The binder covered a helical surface of an aspartyl-phosphate phosphatase Spo0E family protein from an Anaerolineae bacterium. On that surface, leucines and isoleucines lay among glutamines and charged side chains, most of the latter acidic. The binder was an antibody Fv. All complexes were modeled, and the binding outcomes are predictions drawn from those models rather than measurements.

Target sequence: MSETQGTISLKIARLEQQLKILSLQKQLSNNYPDHQAQLISKELTAQLQLQQMIEFRDKVYAPVNRQ

Starting Fv: VH: QVQLVQSGAEVKKPGASVKVSCKASGYTITDYLLHWVRQAPGQGLEWMGNIFPRFGSTNYAEKFKNRVTMTRDTSISTAYMELSRLRSDDTAVYYCARGKSEVAMLYWGQGTLVTVSS VL: DIVMTQSPLSLPVTPGEPASISCRSSQNLLLSNGNTLLEWYLQKPGQSPQLLIYKVSNRASGVPDRFSGSGSGTDFTLKISRVEAEDVGVYYCFQWSFIPSTFGQGTKVEIK

Co-folded model of the target and the binder:
Amino acid sequence: MSETQGTISLKIARLEQQLKILSLQKQLSNNYPDHQAQLISKELTAQLQLQQMIEFRDKVYAPVNRQ
Amino acid sequence: QVQLVQSGAEVKKPGASVKVSCKASGYTITDYLLHWVRQAPGQGLEWMGNIFPRFGSTNYAEKFKNRVTMTRDTSISTAYMELSRLRSDDTAVYYCARGKSEVAMLYWGQGTLVTVSS
Amino acid sequence: DIVMTQSPLSLPVTPGEPASISCRSSQNLLLSNGNTLLEWYLQKPGQSPQLLIYKVSNRASGVPDRFSGSGSGTDFTLKISRVEAEDVGVYYCFQWSFIPSTFGQGTKVEIK
């Protein structure tokens, strides 16, 4: 399946939703240190994946006004 | 050109708070983790925490957890680190740094000297 | 917290000779996705730190090929094949495989 701008945008949106949920779960887990450590690891993985997807999108579909 | 420009040096008394700013240019601040690192005079580098500016989600080193707050204002592309209840051993240069997906800290601010003395 | 232990802490060198710095982590840094987020930084006198090596062995852009990183698991090494005067400063290993992320103590490299 080829990557389109629309497909990339959907993956970005799903990662953003995942990160919102993980952030809330992490806030609620202060009394469960083993569980919080797992959430922190999942959060970092998702943050880096989102960063990578944004970098890919911007490389392929460069904005009109570049800085 | 990615640039991180930090606020100027500060002199504080014990018990006060300090808020260091880090203004980002050349990229979209919401897209990248930002780390805060400090270095006491003659000492090594010490990771304090990070923030993901898109959501404001933070992680703090245990040593600072009860005294540090990392925030951002995306409308002016600026991140902040606030350290409260300052002690003399908080005298240090404070750095902000941005990475990319495989690298933690590629671009560094110039550092902000915070001196805590009575 | 993962403790990162560097050896030696002070490394006097003669220009043109090799140098080697060891970094040991208190636990395995290998992630399930196969990545090891282990980095090396140099802080030259009076400057902000700069990235040298990421993911154990990858040189950052602009870093001379006399710098190389190696290792796995808990044991990591930075090598400088021929030390130059501009290489003086303090070298730090850094892990961010796990949060909280941690630096080693630093290794001061200076000319004899």

Heavy- and light-chain residues carry the prefixes H: and L:, and target residues carry none. Numbering is sequential along each chain and follows no antibody scheme.

In the starting model, CDR-H1 placed H:D31 against I54, H:Y32 against Q51 and E55, and H:L33 against Q47. In CDR-H2, H:F52 rested on L19, Q47 and L50, H:R54 formed a salt bridge with E16, and H:F55 lay over E16 and L19. H:S57, H:N59 and the H:T58 backbone hydrogen-bonded to K26, and H:S57 also reached E43. CDR-H3 supplied a backbone hydrogen bond between H:K100 and Q51, with H:S101 against Q52. In CDR-L3, L:W96 covered L44 and L48, while L:I99 met I40. Each mutant was made from and compared with the running best, initially this Fv.

## Mutant 1

H:L34I + H:S101L left predicted binding about the same and was not kept. H:34 had no stable target contact with either side chain. H:L101 extended the serine's contact with Q52 to Q51 and E55 and made a backbone hydrogen bond to Q51, but H:K100 lost its own. These effects may have offset each other.

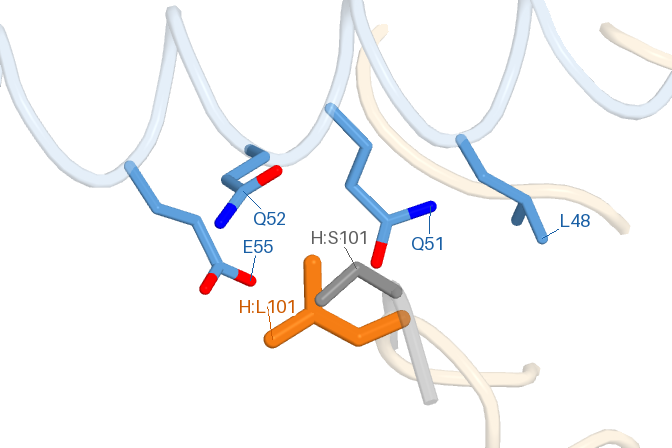
H:S101L is shown near L48, Q51, Q52 and E55, with the old side chain in gray, the new one in orange and target residues in blue. Each close-up shows one of several predicted models, with close polar atoms joined by dashes; a bond that most other predictions lack is treated as absent in the text.

## Mutant 2

H:K100R + H:E102A gave a predicted gain and became the running best. H:R100 only grazed Q51 and E55, without the lysine's backbone bond. H:A102 brushed L48, whereas the glutamate had made no lasting contact. Such light contacts did not explain the gain, although removing a negative charge from a loop near E55 may have helped.

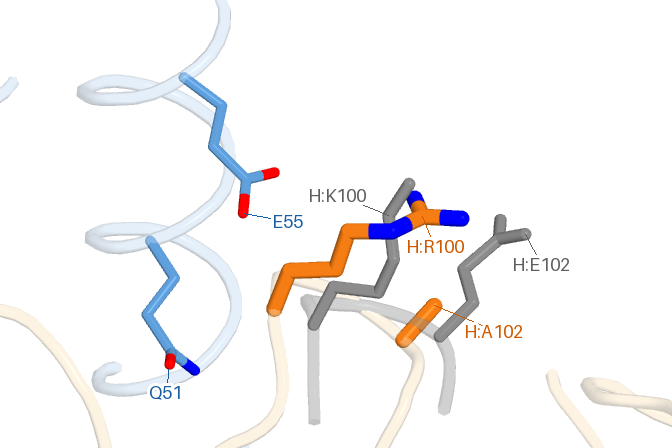
H:K100R + H:E102A is shown with Q51 and E55.

## Mutant 3

With H:Y32F + H:F55H, predicted binding was essentially unchanged, and the running best stood. H:F32 retained the tyrosine's contacts with Q51 and E55 and added I54. H:H55 lay against L19 and K20 as the phenylalanine had. Both changes preserved a flat ring, which plausibly preserved the packing.

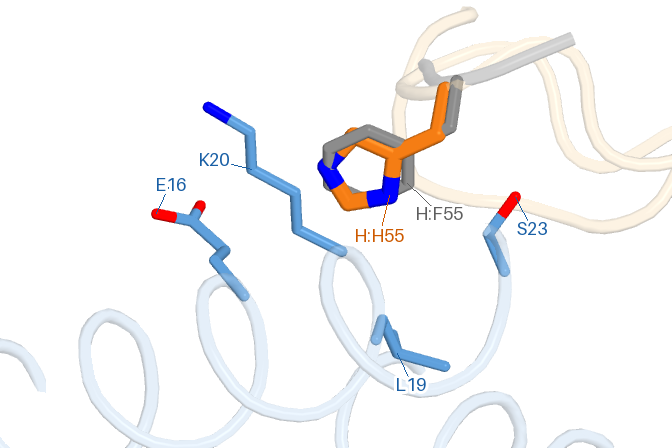
H:F55H is shown with E16, L19, K20 and S23.

## Mutant 4

H:R54H + H:F55W + H:S101G produced a large predicted loss and was discarded. The mutant could not be placed reliably on the target, so its contacts were unknown. Previously, H:R54 had paired with E16, H:F55 had covered L19 and K20, and H:S101 had hydrogen-bonded to E55. A shorter, mostly neutral histidine would be unlikely to keep the salt bridge, though tryptophan's bulk or glycine's flexibility could also have contributed.

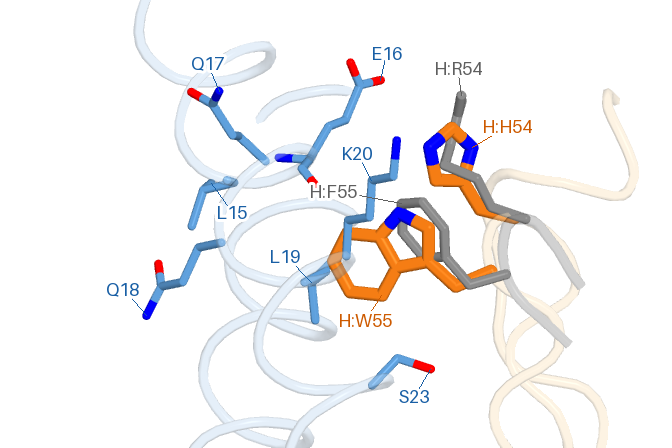
H:F55W + H:R54H is overlaid on the earlier design's pose, near E16, L19, K20 and S23.

## Mutant 5

H:Y32T + H:F55E was neutral in the prediction and was not carried forward. The smaller H:T32 touched Q51 but no longer E55, and H:E55 kept L19 while exchanging K20 for S23. Elsewhere, H:S101 lost its packing against Q51 and Q52, and H:D31 approached the like-charged D58. The outcome suggested that neither aromatic ring was essential in this background.

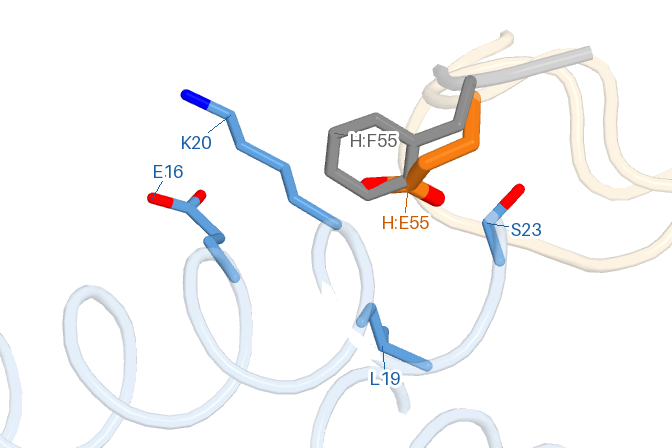
H:F55E appears beside E16, L19, K20 and S23.

## Mutant 6

L:L38F made no appreciable difference to predicted binding and was set aside. Neither leucine nor phenylalanine at this CDR-L1 position engaged the target consistently, so the larger side chain apparently had no target surface to cover.

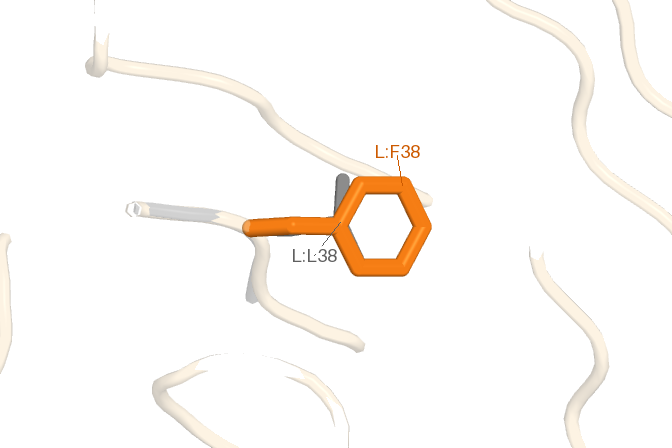
L:L38F is shown, with no target residue close enough to draw.

## Mutant 7

After L:N33D, the prediction stayed level and the running best was retained. This CDR-L1 residue made no sustained contact as asparagine or aspartate. The added charge was probably too far from the target to matter.

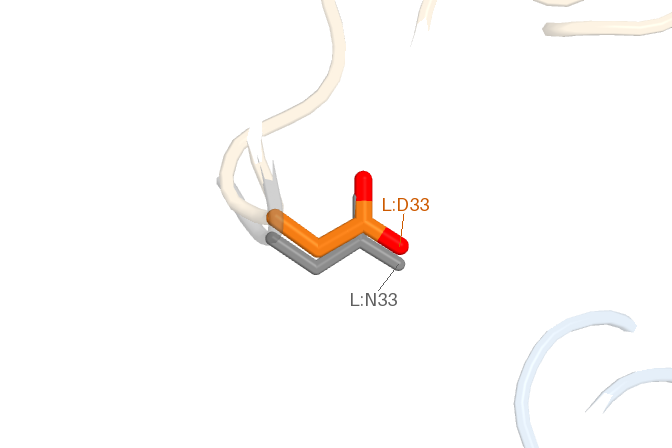
L:N33D appears without target residues, none being near enough to draw.

## Mutant 8

H:S101L alone brought a predicted gain and was carried forward. Like the serine, the leucine contacted Q51 and Q52, but it exchanged hydrogen bonding to E55 for a backbone bond to Q51. H:Y32 acquired a hydrogen bond to E55, while contacts lapsed between H:L33 and Q47, H:F52 and L19, and H:S57 and K26. Leucine may have covered the methylene groups of the glutamines more fully. The same change had been neutral in mutant 1, which suggested that its value depended on the neighboring CDR-H3 changes or had been masked by H:L34I.

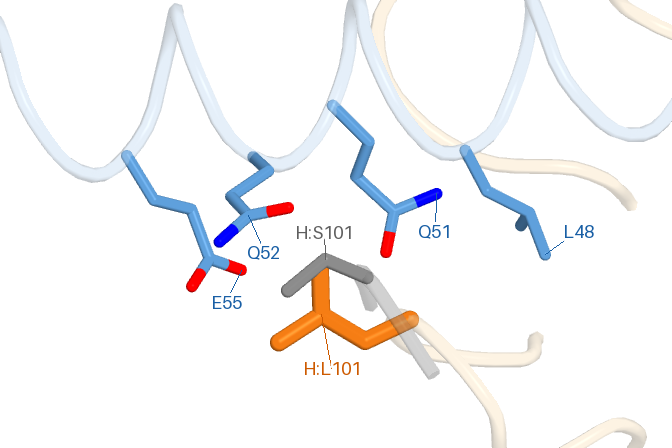
H:S101L is shown among L48, Q51, Q52 and E55.

## Mutant 9

For H:D31T + H:Y32R + L:I99S, the result was a large predicted loss, and none was kept. H:T31 still met I54, and L:S99 still met I40. H:R32 stayed against Q51 and replaced the tyrosine's hydrogen bond to E55 with a salt bridge. H:N59 gained contacts with I40 and E43, but H:L101 lost its packing and backbone bond with Q51. That disruption, or poorer hydrophobic coverage of I40 by serine, may have outweighed the new charge pair.

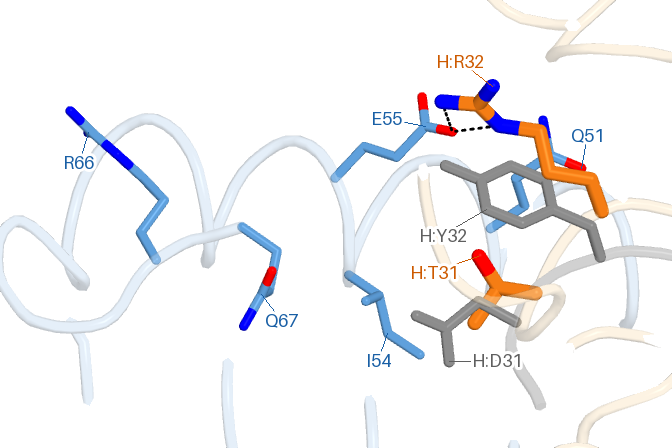
H:Y32R + H:D31T is shown near Q51, I54 and E55.

## Mutant 10

H:F55H + H:L101E led to a large predicted loss and was dropped. H:H55 kept L19 and K20 but lacked the contact with E16 that phenylalanine made in the running best. H:E101 left Q51 and Q52 for E55, forming a backbone hydrogen bond but bringing like charges together. New contacts from H:L33 and H:S57 did not compensate. Because H:F55H had been tolerated in mutant 3, the glutamate was the likelier cause.

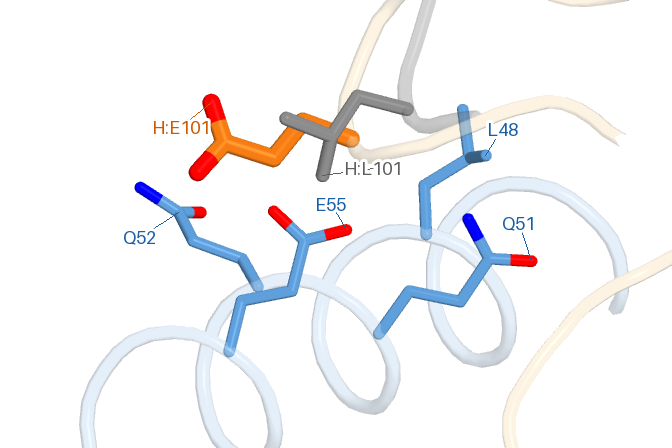
H:L101E appears with L48, Q51, Q52 and E55.

## Mutant 11

H:F52L + H:S57E + L:I99L was rejected after a large predicted loss. No dependable binding pose emerged. In the running best, H:F52 had rested on Q47 and L50, L:I99 had met I40, and H:S57 had skimmed S23, E43 and Q47. Loss of the aromatic ring, a new carboxylate near E43 and altered branching against I40 were all plausible causes that could not be separated.

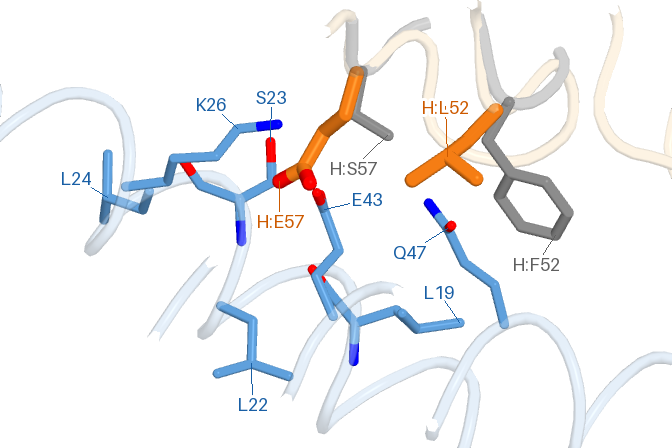
H:F52L + H:S57E is laid onto the earlier design's pose, near L19, S23, K26, E43 and Q47.

## Mutant 12

H:I29F + H:F55L + H:M105L yielded a predicted gain and became the running best. H:L55 maintained contact with L19 and K20 but not E16, and H:N59 added a hydrogen bond to E43. Neither H:29 nor H:105 contacted the target consistently before or after. Leucine suited the aliphatic surface of L19 and the K20 stem, and the other changes may have adjusted the loops from within, but none could be credited individually.

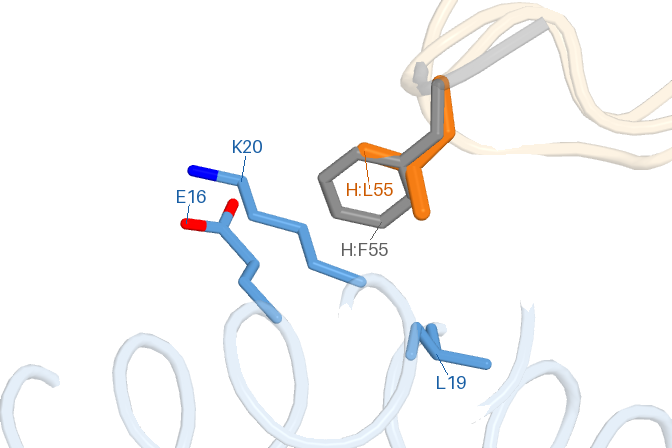
H:F55L is shown with E16, L19 and K20.

## Mutant 13

Combining H:L55F + H:N59G + H:L101V caused a large predicted loss, so the running best stood. The restored H:F55 regained E16, but H:G59 lost the asparagine's hydrogen bonds to K26 and E43. H:V101 still touched Q51 and Q52, without the backbone bond to Q51. The missing hydrogen bonds offered a likely explanation, since glycine has no side chain to supply them and the beta-branched valine may have shifted the loop.

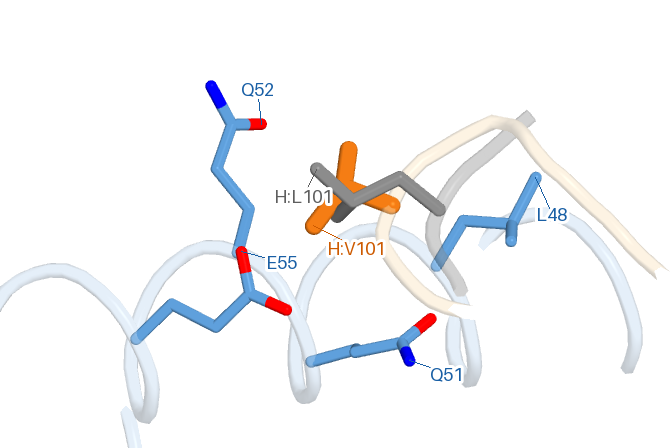
H:L101V appears beside L48, Q51, Q52 and E55.

## Mutant 14

H:R54K left the prediction about where it was and was not adopted. Lysine reproduced the arginine's packing and salt bridge with E16, and H:L33 regained contact with Q47. A positive charge on a long side chain therefore seemed sufficient here.

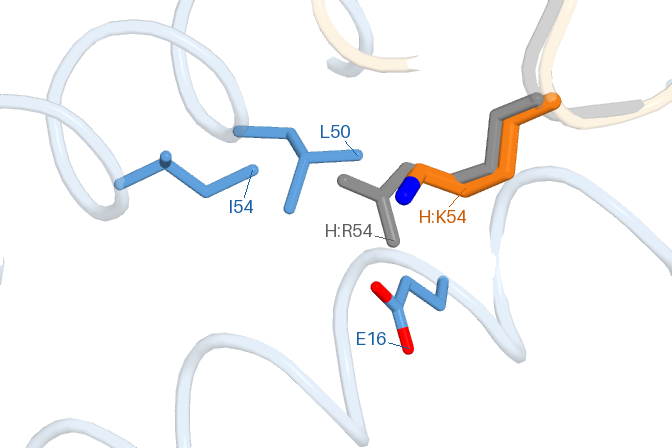
H:R54K is shown with E16, L50 and I54.

## Mutant 15

H:Y32R + H:L55K incurred a large predicted loss and was discarded. Its placement was too uncertain to assign contacts. The changes removed a tyrosine that met Q51 and hydrogen-bonded to E55, and a leucine that lay on L19 and K20. The new lysine may have been repelled by K20. H:Y32R had also accompanied the loss in mutant 9, but was not isolated in either case.

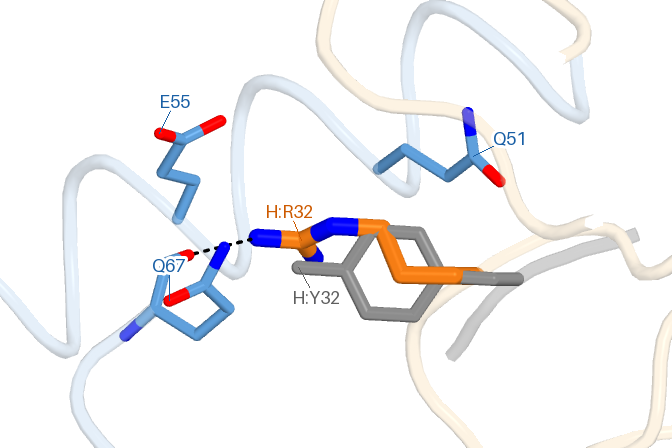
H:Y32R is shown with Q51, E55 and Q67.

## Mutant 16

H:D31S + H:R100S registered a predicted loss and was not kept. H:S31 removed a negative charge near D58 but reduced the packing on I54 to a glancing contact. H:R100 had formed a salt bridge with E55 in the running best, whereas serine only brushed L48 and Q51. H:L101 also lost its backbone bond to Q51. Any relief of repulsion was apparently too small to cover these costs.

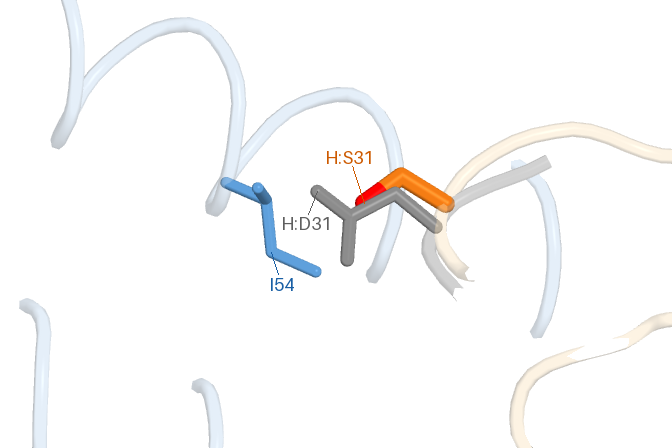
H:D31S appears next to I54.

## Mutant 17

With H:R54L + H:R100N came a large predicted loss, and the running best was retained. The complex could not be modeled with confidence. The arginines had paired with E16 and E55, respectively, and neither neutral replacement could form a salt bridge. Lost charge complementarity was the most direct interpretation.

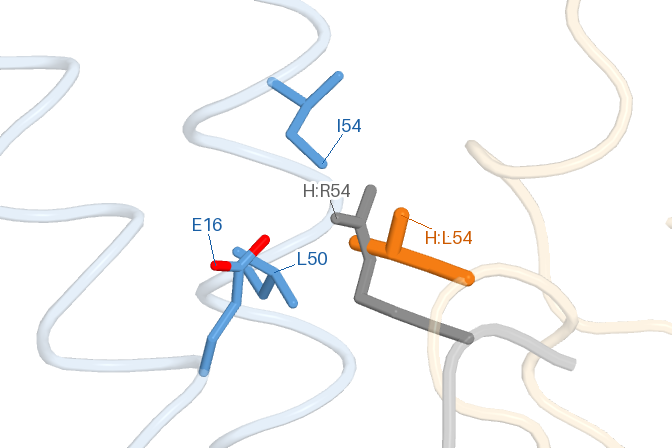
H:R54L is shown with E16, L50 and I54.

## Final design and target preferences

Mutant 12 was the overall best, with a confidently modeled interface and a large predicted gain over the start. It carried H:I29F + H:F55L + H:K100R + H:S101L + H:E102A + H:M105L.

Final Fv: VH: QVQLVQSGAEVKKPGASVKVSCKASGYTFTDYLLHWVRQAPGQGLEWMGNIFPRLGSTNYAEKFKNRVTMTRDTSISTAYMELSRLRSDDTAVYYCARGRLAVALLYWGQGTLVTVSS VL: DIVMTQSPLSLPVTPGEPASISCRSSQNLLLSNGNTLLEWYLQKPGQSPQLLIYKVSNRASGVPDRFSGSGSGTDFTLKISRVEAEDVGVYYCFQWSFIPSTFGQGTKVEIK

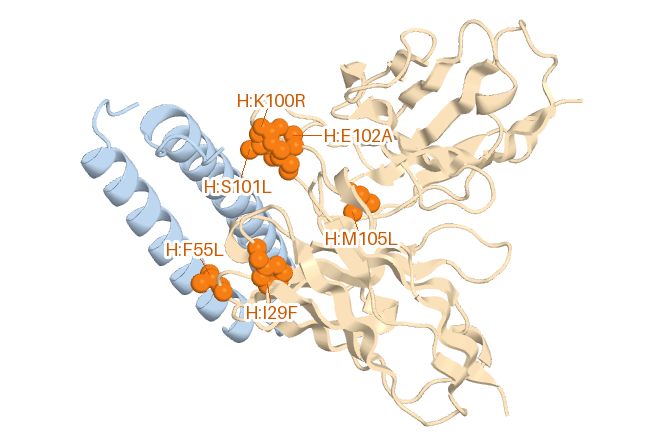
The final complex is shown with the target in pale blue, the binder in pale orange and the side chains that differ from the start as orange spheres.

The predictions favored long, positive side chains at specific sites facing the target's glutamates: arginine or lysine at H:54 for E16, and arginine at H:100 for E55. Around Q51 and Q52 they favored leucine at H:101, flanked by H:R100 and H:A102. Its backbone bond to Q51 disappeared in several mutants with predicted losses. H:N59 and the H:T58 backbone provided polar partners for K26, with H:N59 also bonding to E43.

Hydrophobic coverage came from H:F52 on L19, Q47 and L50, L:I99 on I40, and L:W96 on L44 and L48, although the tryptophan was never varied. H:32 and H:55 were more permissive. Tyrosine and leucine were retained there, but phenylalanine or threonine at H:32 and histidine or glutamate at H:55 were tolerated in the pairings tried together.

The predictions argued against glutamate at H:101 beside E55, neutral replacements at H:54 or H:100, arginine at H:32 and glycine at H:59. Lysine or tryptophan at H:55, glutamate at H:57, and replacements for H:F52 or L:I99 also appeared only in large predicted losses. Every loss involved several changes, so these cautions remained inferences about the individual positions.